The starting design was a 65-residue helical minibinder, modelled against the 4'-phosphopantetheinyl transferase Sfp from Rhizobiaceae.

Starting design: MSPLENFFRSADDESEKLGEAFDAVHERIEELKRRGDPRDEETIRALQRELESLLRQLKMRRDYQ

Target: MKIWQIDLNVLPDQWPDCLAWLNHEEQEKYHGLKNRHDARRFAVAHVALRRILAGWLIIEPWDVKFAYSQWRRPYVLGGPFFSMSRSGGLALVAVSHHPLLGIDVECLDQVVEWSWLETIWSPAEWRRLRTMKNAPELLLRLWVRKEAAVKALGLGLTHPLSQVVVPLSEQTGLNGARLWVRNNQVSHCWRLYDLPTKGGFIGSIVTARPVAPENLAVHAFPP

Modelled complex:
């Protein structure tokens, strides 16, 4: 498994020619976004994703073919497996030979509203969090952990976050934390890792298998 | 103020519709809370679950769209 962070405020050296590496739908999205700053960030993220996947597949970026889940999450048929998240000027991409990974990132300047705090917590979590109410950064980190977990589990947008219980500690450490999930009659132990992302951002990854500490490094893309 | 201010960065038509729906549901919750009628508690919880769903749809679109 390898993890990259992409500065979305930096145009690639092949700009604007690398826009031709995008498929028809991606190019229509780029041209259709009214805010050109958002359009450039979208293009930078998707060009980087294609370059990363093309490197794993030993093909050209324009030859990467995406299929889409019912939740519109892109995937490559037959692998490699990947997860992407972006917030503000940063994107995270994780790629693996193993299925079932989820990555999430949020910028620290996000406004955290009490309304989504109420619905995303189990009653037990909420009782503990009421004593920690002065820690908006921790609440955002717990949100990021839950989103990474839902992505890894493939539960989709209809699964309540209150049913996905994550560690409430401020940090998971290098060994991460364990998440126990029951799928039908089978329990599986998932792993959660808080990532060493660029300053000003909070990132987490959830995987079905343990990840060696050296593979949790977040590499700048391009290298 | 909208809870969506720095949370969402895409401006396509579907994201705009989801954002408008979010703001409408949020305003409805705040109105019910100002009334303070305990009979509205179940309705408030249902609307709060709808806010979560809309927020997560906006986030999915931000991540991949």
């Amino acid at each position: 498994m390898k993890i990259w962070q992409i500065d979305l405020n930096v145009l690639p050296d092949q700009w604007p020619d690398c826009l031709a590496w995008l498929n028809h739908e991606e190019q229509e999205k780029y041209h259709g976004l009214k805010n050109r700053h958002d359009a450039r960030r979208f293009a930078v993220a998707h060009v980087a994703l294609r370059r990363i996947l093309a490197g794993w597949l030993i093909i050209e970026p324009w030859d990467v073919k995406f299929a889409y889940s019912q939740w519109r999450r892109p995937y490559v048929l037959g692998g490699p497996f990947f997860s992407m998240s972006r917030s503000g000027g940063l994107a995270l991409v994780a790629v693996s030979h193993h299925p079932l990974l989820g990555i999430d990132v949020e910028c620290l300047d996000q406004v955290v509203e009490w309304s989504w705090l109420e619905t995303i917590w189990s009653p037990a979590e909420w009782r503990r969090l009421r004593t920690m109410k002065n820690a908006p950064e921790l609440l955002l980190r717990l949100w990021v952990r839950k989103e990474a977990a839902v992505k890894a589990l493939g539960l989709g947008l209809t699964h309540p976050l209150s049913q996905v219980v994550v560690p409430l500690s401020e940090q998971t450490g290098l060994n991460g934390a364990r998440l126990w999930v029951r799928n039908n009659q089978v329990s599986h132990c998932w792993r959660l890792y808080d990532l060493p992302t660029k300053g000003g951002f909070i990132g987490s990854i959830v995987t079905a298998r343990p990840v060696a500490p050296e593979n949790l490094a977040v590499h700048a893309f391009p290298p | 103020m909208s809870p969506l201010e720095n949370f969402f960065r895409s401006a396509d038509d579907e994201s705009e519709k989801l954002g408008e729906a979010f703001d409408a549901v949020h305003e409805r919750i705040e109105e019910l809370k100002r009334r303070g009628d305990p009979r509205d508690e179940e309705t408030i919880r249902a609307l709060q679950r709808e806010l979560e769903s809309l927020l997560r749809q906006l986030k999915m679109r931000r991540d991949y769209q």

The binder's third helix made most of the contacts, ending in a polar stretch beside target Ser85, Arg86 and Glu106. Its first helix set Phe7 against target Trp143. Every structure and binding outcome here was computed, and none was measured.

Each variant was built on the incumbent, the best design so far, and its mutations were carried forward only if it did better. Residues numbered above 65 always belong to the target.

## Variant 1: His26→Ser + Arg62→Gln + Asp63→Lys

Binder His26 had no steady partner, while Arg62 and Asp63 formed salt bridges with target Glu106 and Lys151, respectively. When introduced into this binder, the mutations were predicted to impair binding severely. No reliable bound arrangement emerged. Removing both bridges was a plausible cause, though the three effects could not be separated.

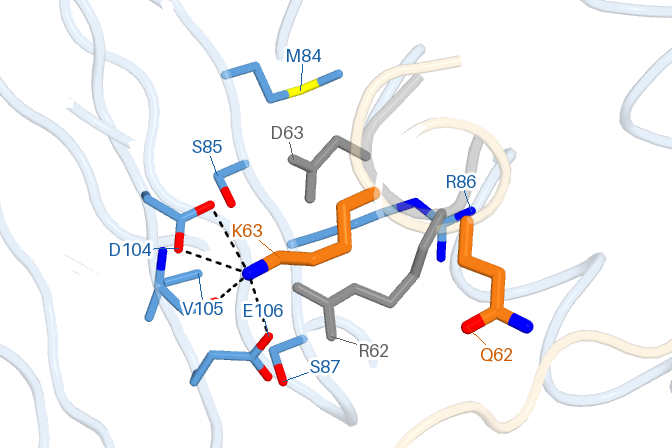
Asp63→Lys and Arg62→Gln, with old side chains gray and new ones orange, near target Ser85, Arg86 and Glu106 in blue. These views use one predicted model apiece and draw its polar contacts as dashes; the text counts only contacts that most of the models share.

## Variant 2: Asp63→Ala

Besides pairing with Lys151, binder Asp63 hydrogen-bonded to Ser85 and the Arg86 backbone. The binder bearing Asp63→Ala was predicted to stick far worse than the incumbent. Alanine only grazed Met84. The lost polar network was probably worth much more than any relief from the nearby negative charge of Asp104.

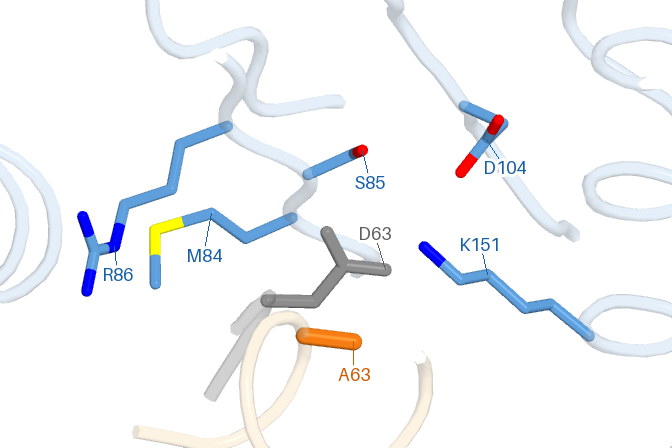
Asp63→Ala beside target Met84, Ser85 and Lys151.

## Variant 3: Arg56→Met + Arg62→Leu

Binder Arg56 paired with Glu147 and hydrogen-bonded to the backbone of Gly156, Leu157 and His159; Arg62 paired with Glu106. In the prediction, this variant underperformed the incumbent. The binder shifted, Met56 settled against Trp71 and Val150, and Leu62 kept only a backbone hydrogen bond to Arg86. The new packing apparently could not repay the loss of both arginines.

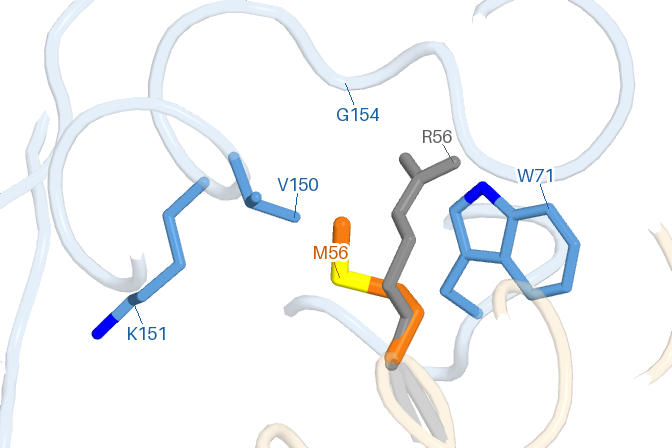
Arg56→Met near target Trp71 and Val150, with the old binder laid onto the new pose.

## Variant 4: Phe7→His + Gln48→Lys + Arg56→Leu

Binder Phe7 rested on Glu106, Gln110 and Trp143, Gln48 touched Thr119, and Arg56 held the loop around Leu157. The combination was evaluated for its effect on binding, and the computed call was neutral. In a shifted pose, His7 hydrogen-bonded to Glu106 and Trp143, Lys48 stayed on Thr119, and Leu56 met Trp71, Val150 and Gly154. Arg56 thus seemed replaceable in this setting, perhaps because gains offset losses.

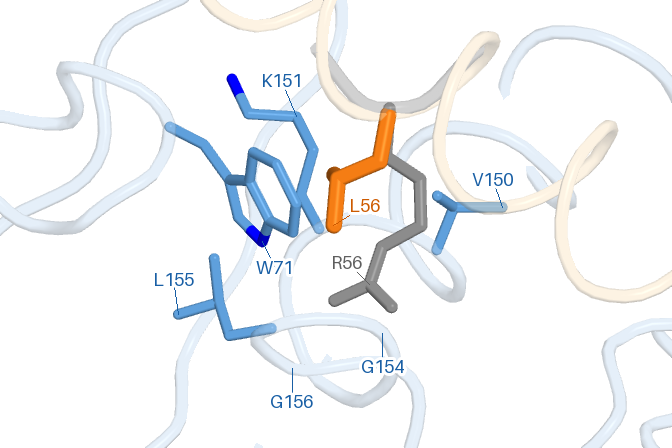
Arg56→Leu near target Trp71, Val150 and Gly154, with the old binder overlaid on the new pose.

## Variant 5: Leu4→Val

Leu4, in the binder's first helix, made no lasting target contact. Tighter binding was computed for Leu4→Val, which became the incumbent. Val4 nestled against Trp116, and binder Asp13 gained a salt bridge with target Lys34, although backbone hydrogen bonds to Gln110 disappeared. The shorter side chain may have let the helix sit more snugly against the tryptophan ring.

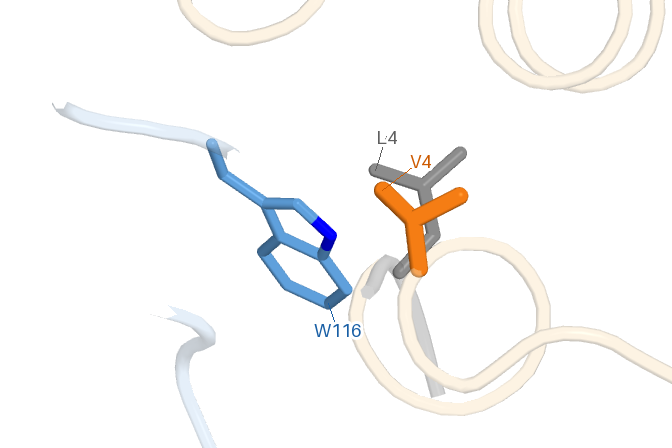
Leu4→Val beside target Trp116.

## Variant 6: Phe8→Ile + Asp63→His

Binder Phe8 only brushed Trp143, while Asp63 linked Ser85, Arg86 and Lys151. Introducing the pair greatly impaired predicted binding. Ile8 found no steady partner, and Val4 left Trp116. His63 kept the hydrogen bonds but lost the Lys151 salt bridge, suggesting that charge mattered, though Ile8 may have contributed.

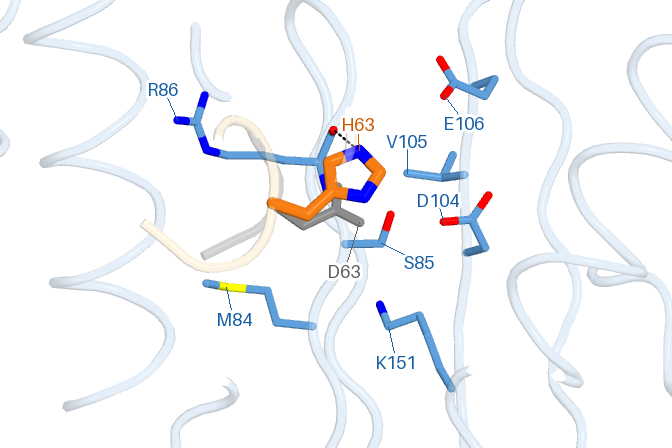
Asp63→His among target Ser85, Arg86 and Lys151.

## Variant 7: Arg9→Asp

Arg9, in a binder loop, lightly touched target Asp38. The binder bearing Arg9→Asp was expected to stick about as well as the incumbent. Asp9 formed a salt bridge with Arg86 but lay close to target Asp38, so attraction and repulsion may have cancelled.

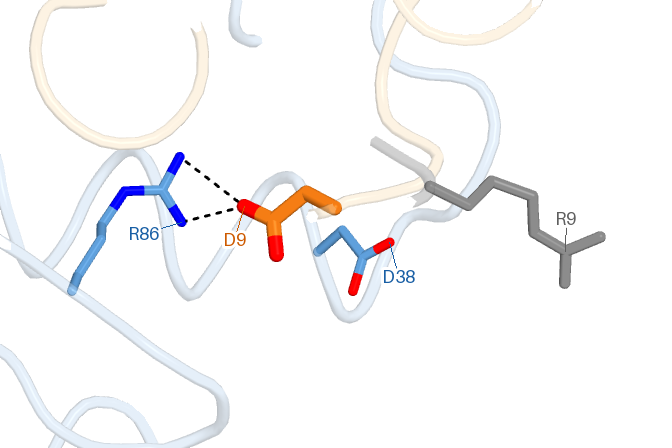
Arg9→Asp near target Asp38 and Arg86.

## Variant 8: Arg49→Trp + Gln57→His + Asp63→Ser

Along the binder's third helix, Arg49 grazed Thr119, Gln57 lay against Leu157, and Asp63 paired with Lys151. The modelled variant underperformed the incumbent by a wide margin. Trp49 reached Pro160 and His57 stayed on Leu157. Ser63 hydrogen-bonded to Lys151 but lacked the charge and the bonds to Ser85 and Arg86, making it the likeliest cause, given the alanine result.

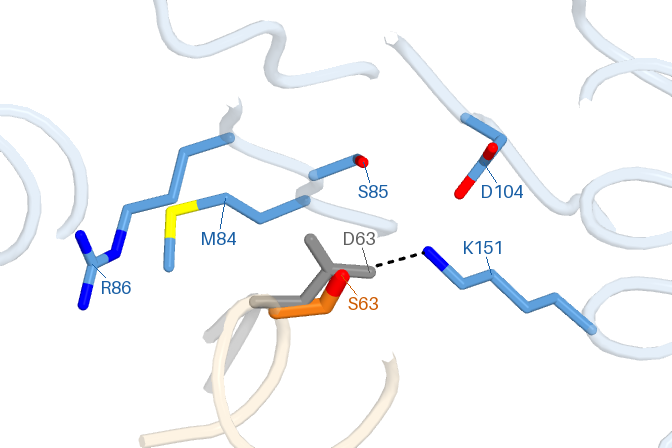
Asp63→Ser near target Ser85, Arg86 and Lys151.

## Variant 9: Pro3→Trp + Phe7→Asn + Gln48→His

Binder Pro3 rested on Trp116, Phe7 contacted a patch including Val112 and Trp143, and Gln48 hydrogen-bonded to Glu118. On evaluation, the predicted effect on binding was unfavorable. Trp3 spread over Gln110, Val111 and Trp116, and His48 bonded to the Ser115 backbone, but Asn7 made only a hydrogen bond to Gln110. Losing the phenyl ring, along with Val4's contact with Trp116, plausibly outweighed the gains.

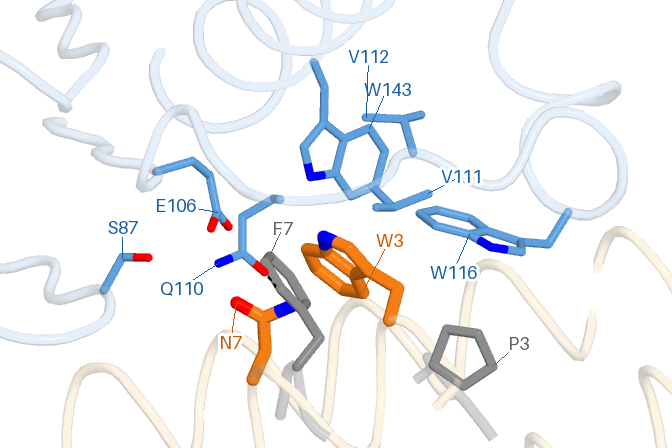
Pro3→Trp and Phe7→Asn near target Gln110, Trp116 and Trp143.

## Variant 10: Tyr64→Thr

Binder Tyr64 lay against Arg73, Pro74 and Met84 and hydrogen-bonded to the Met84 backbone. Weaker binding was computed for Tyr64→Thr. Threonine merely skimmed Arg72, probably being too short to cover the surface that the ring had occupied.

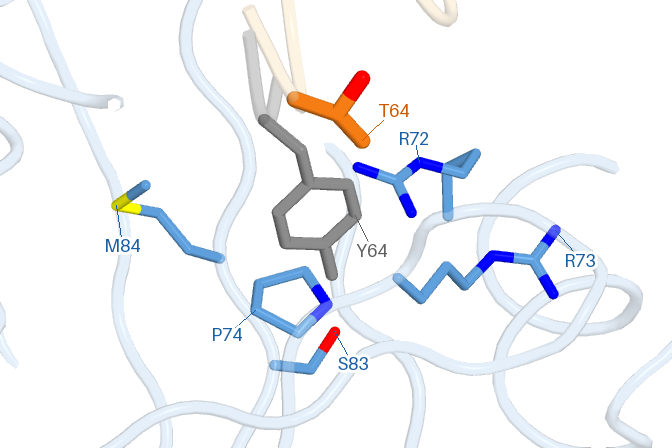
Tyr64→Thr beside target Arg72, Arg73, Pro74 and Met84.

## Variant 11: Tyr64→Val

The same tyrosine, seated on Arg73, Pro74 and Met84, was exchanged for a nonpolar residue. In this binder, Tyr64→Val was predicted to impair binding. Val64 leaned on Arg72 and its backbone hydrogen-bonded to target His46, but the ring's contacts were gone. Hydrophobicity without reach appeared insufficient.

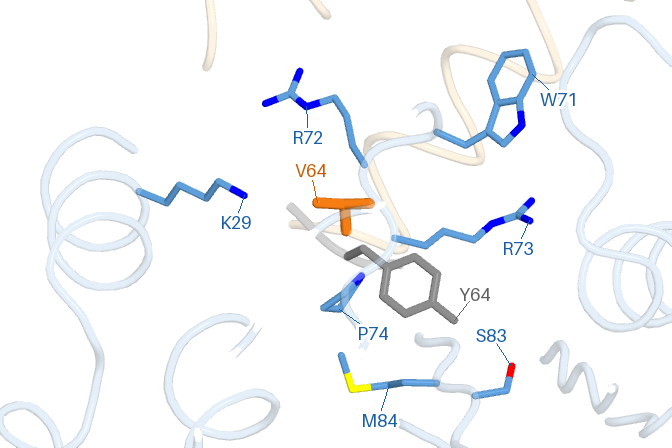
Tyr64→Val beside target Arg72, Pro74 and Met84.

## Variant 12: Arg9→Gly + Ser10→Leu + Leu55→Phe

Binder Arg9 and Ser10 both grazed target Asp38, while Leu55 sat against Trp116 and Trp143. The binder bearing all three mutations outperformed the incumbent in the prediction and replaced it. Gly9 and Leu10 remained peripheral, whereas Phe55 kept both tryptophans and added Leu117. Fuller aromatic packing may have helped, but so may the altered loop, where binder Ala11 gained a backbone hydrogen bond with target Lys34.

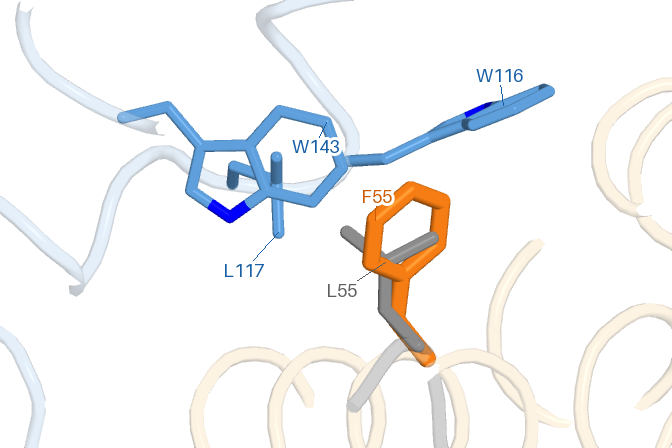
Leu55→Phe among target Trp116, Leu117 and Trp143.

## Variant 13: Ser53→Val

Binder Ser53 made only glancing contact with Leu157. The mutation was assessed for its effect on binding, and the computed verdict was neutral. Valine hardly touched Leu157 either, suggesting a marginal position. Binder Arg56 regained a Glu147 salt bridge lost in the previous variant, without evident benefit.

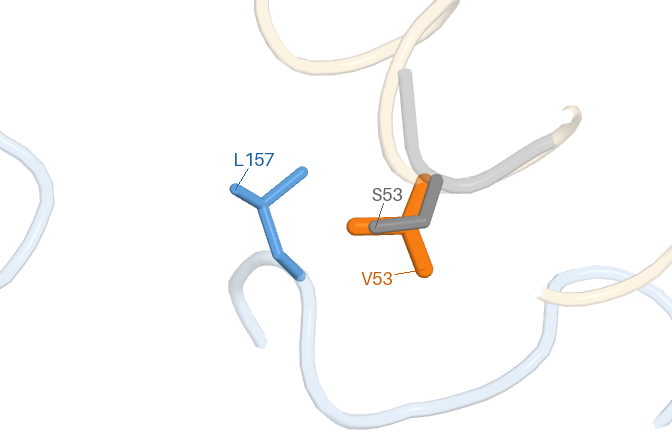
Ser53→Val beside target Leu157.

## Variant 14: Glu5→Leu + Ala11→Ser

Binder Glu5 had no stable contact, and Ala11 bonded backbone to backbone with target Lys34. Tighter binding was computed for the pair, making this the new incumbent. Ser11 pressed against target Lys34 and hydrogen-bonded to the backbones of target Lys34 and Asn35. Its added hydroxyl may have secured the loop. Leu5 stayed off the target, so contacts could not explain any contribution it made.

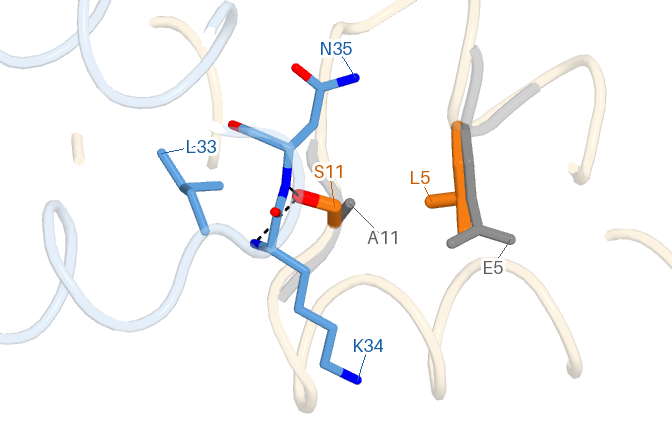
Ala11→Ser and Glu5→Leu, with target Leu33, Lys34 and Asn35.

## Variant 15: Arg56→Met + Asp63→Glu

Binder Arg56 hydrogen-bonded to the Gly156 and His159 backbones, and Asp63 still linked Ser85, Arg86 and Lys151. This variant was predicted to stick far worse than the incumbent. Met56 kept the packing against Leu157 and Leu161 but lost the hydrogen bonds, while Glu63 retained aspartate's polar contacts. The contacts did not readily explain so large a drop, though glutamate's extra length may have strained the fit.

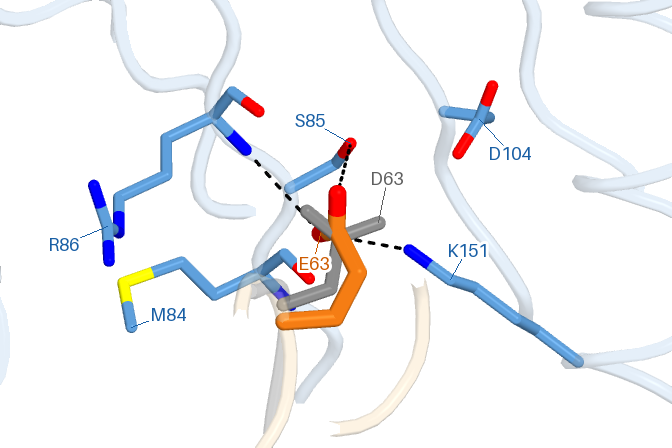
Asp63→Glu among target Ser85, Arg86, Asp104 and Lys151.

## Variant 16: Gly9→Lys

Binder Gly9 lightly brushed target Leu33 and Asp38. As modelled, the binder bearing Gly9→Lys performed like the incumbent. Lys9 lay against target Asp38 without forming a salt bridge, consistent with a position largely indifferent to charge.

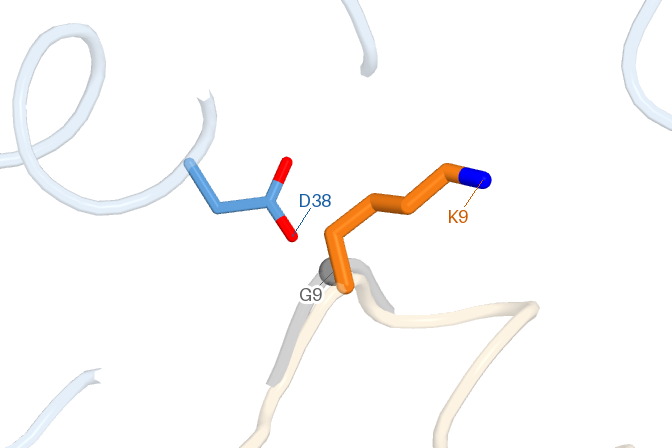
Gly9→Lys beside target Asp38.

## The resulting design and its lessons

The best design was variant 14, carrying Leu4→Val + Glu5→Leu + Arg9→Gly + Ser10→Leu + Ala11→Ser + Leu55→Phe. Its predicted binding was far better than that of the starting design.

Final design: MSPVLNFFGLSDDESEKLGEAFDAVHERIEELKRRGDPRDEETIRALQRELESLFRQLKMRRDYQ

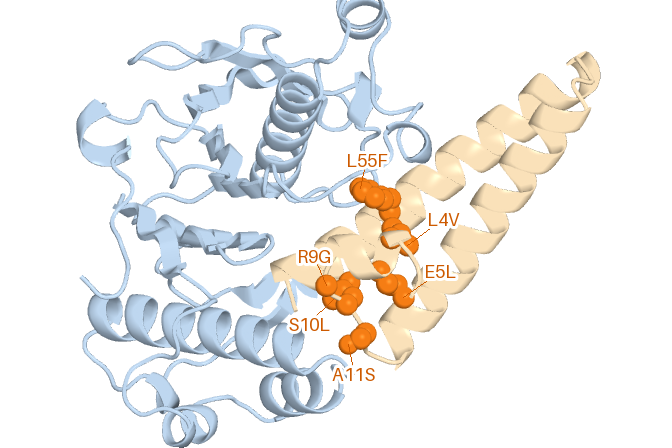
The final complex, with the target pale blue, the binder pale orange and side chains that differ from the start as orange spheres.

The predictions most clearly favored keeping the end of the binder's third helix: a short, acidic Asp63 facing Ser85, Arg86 and Lys151, and a large aromatic Tyr64 against Arg73 and Pro74. Binder Lys59 and Arg62 supplied positive charge to the acidic patch of Asp104 and Glu106, though neither was tested alone.

Around target Trp116 and Trp143, the predictions favored hydrophobic side chains, with a compact valine at binder position 4 and, on evidence from combined mutations, phenylalanines at 7 and 55. A small hydrogen-bond donor at 11 appeared to suit the target's Lys34 loop, while binder positions 9 and 53 tolerated the changes tried.

The predictions argued against replacing Asp63 or shrinking Tyr64 and, more tentatively, against putting asparagine at position 7 or removing Arg56 and Arg62 together.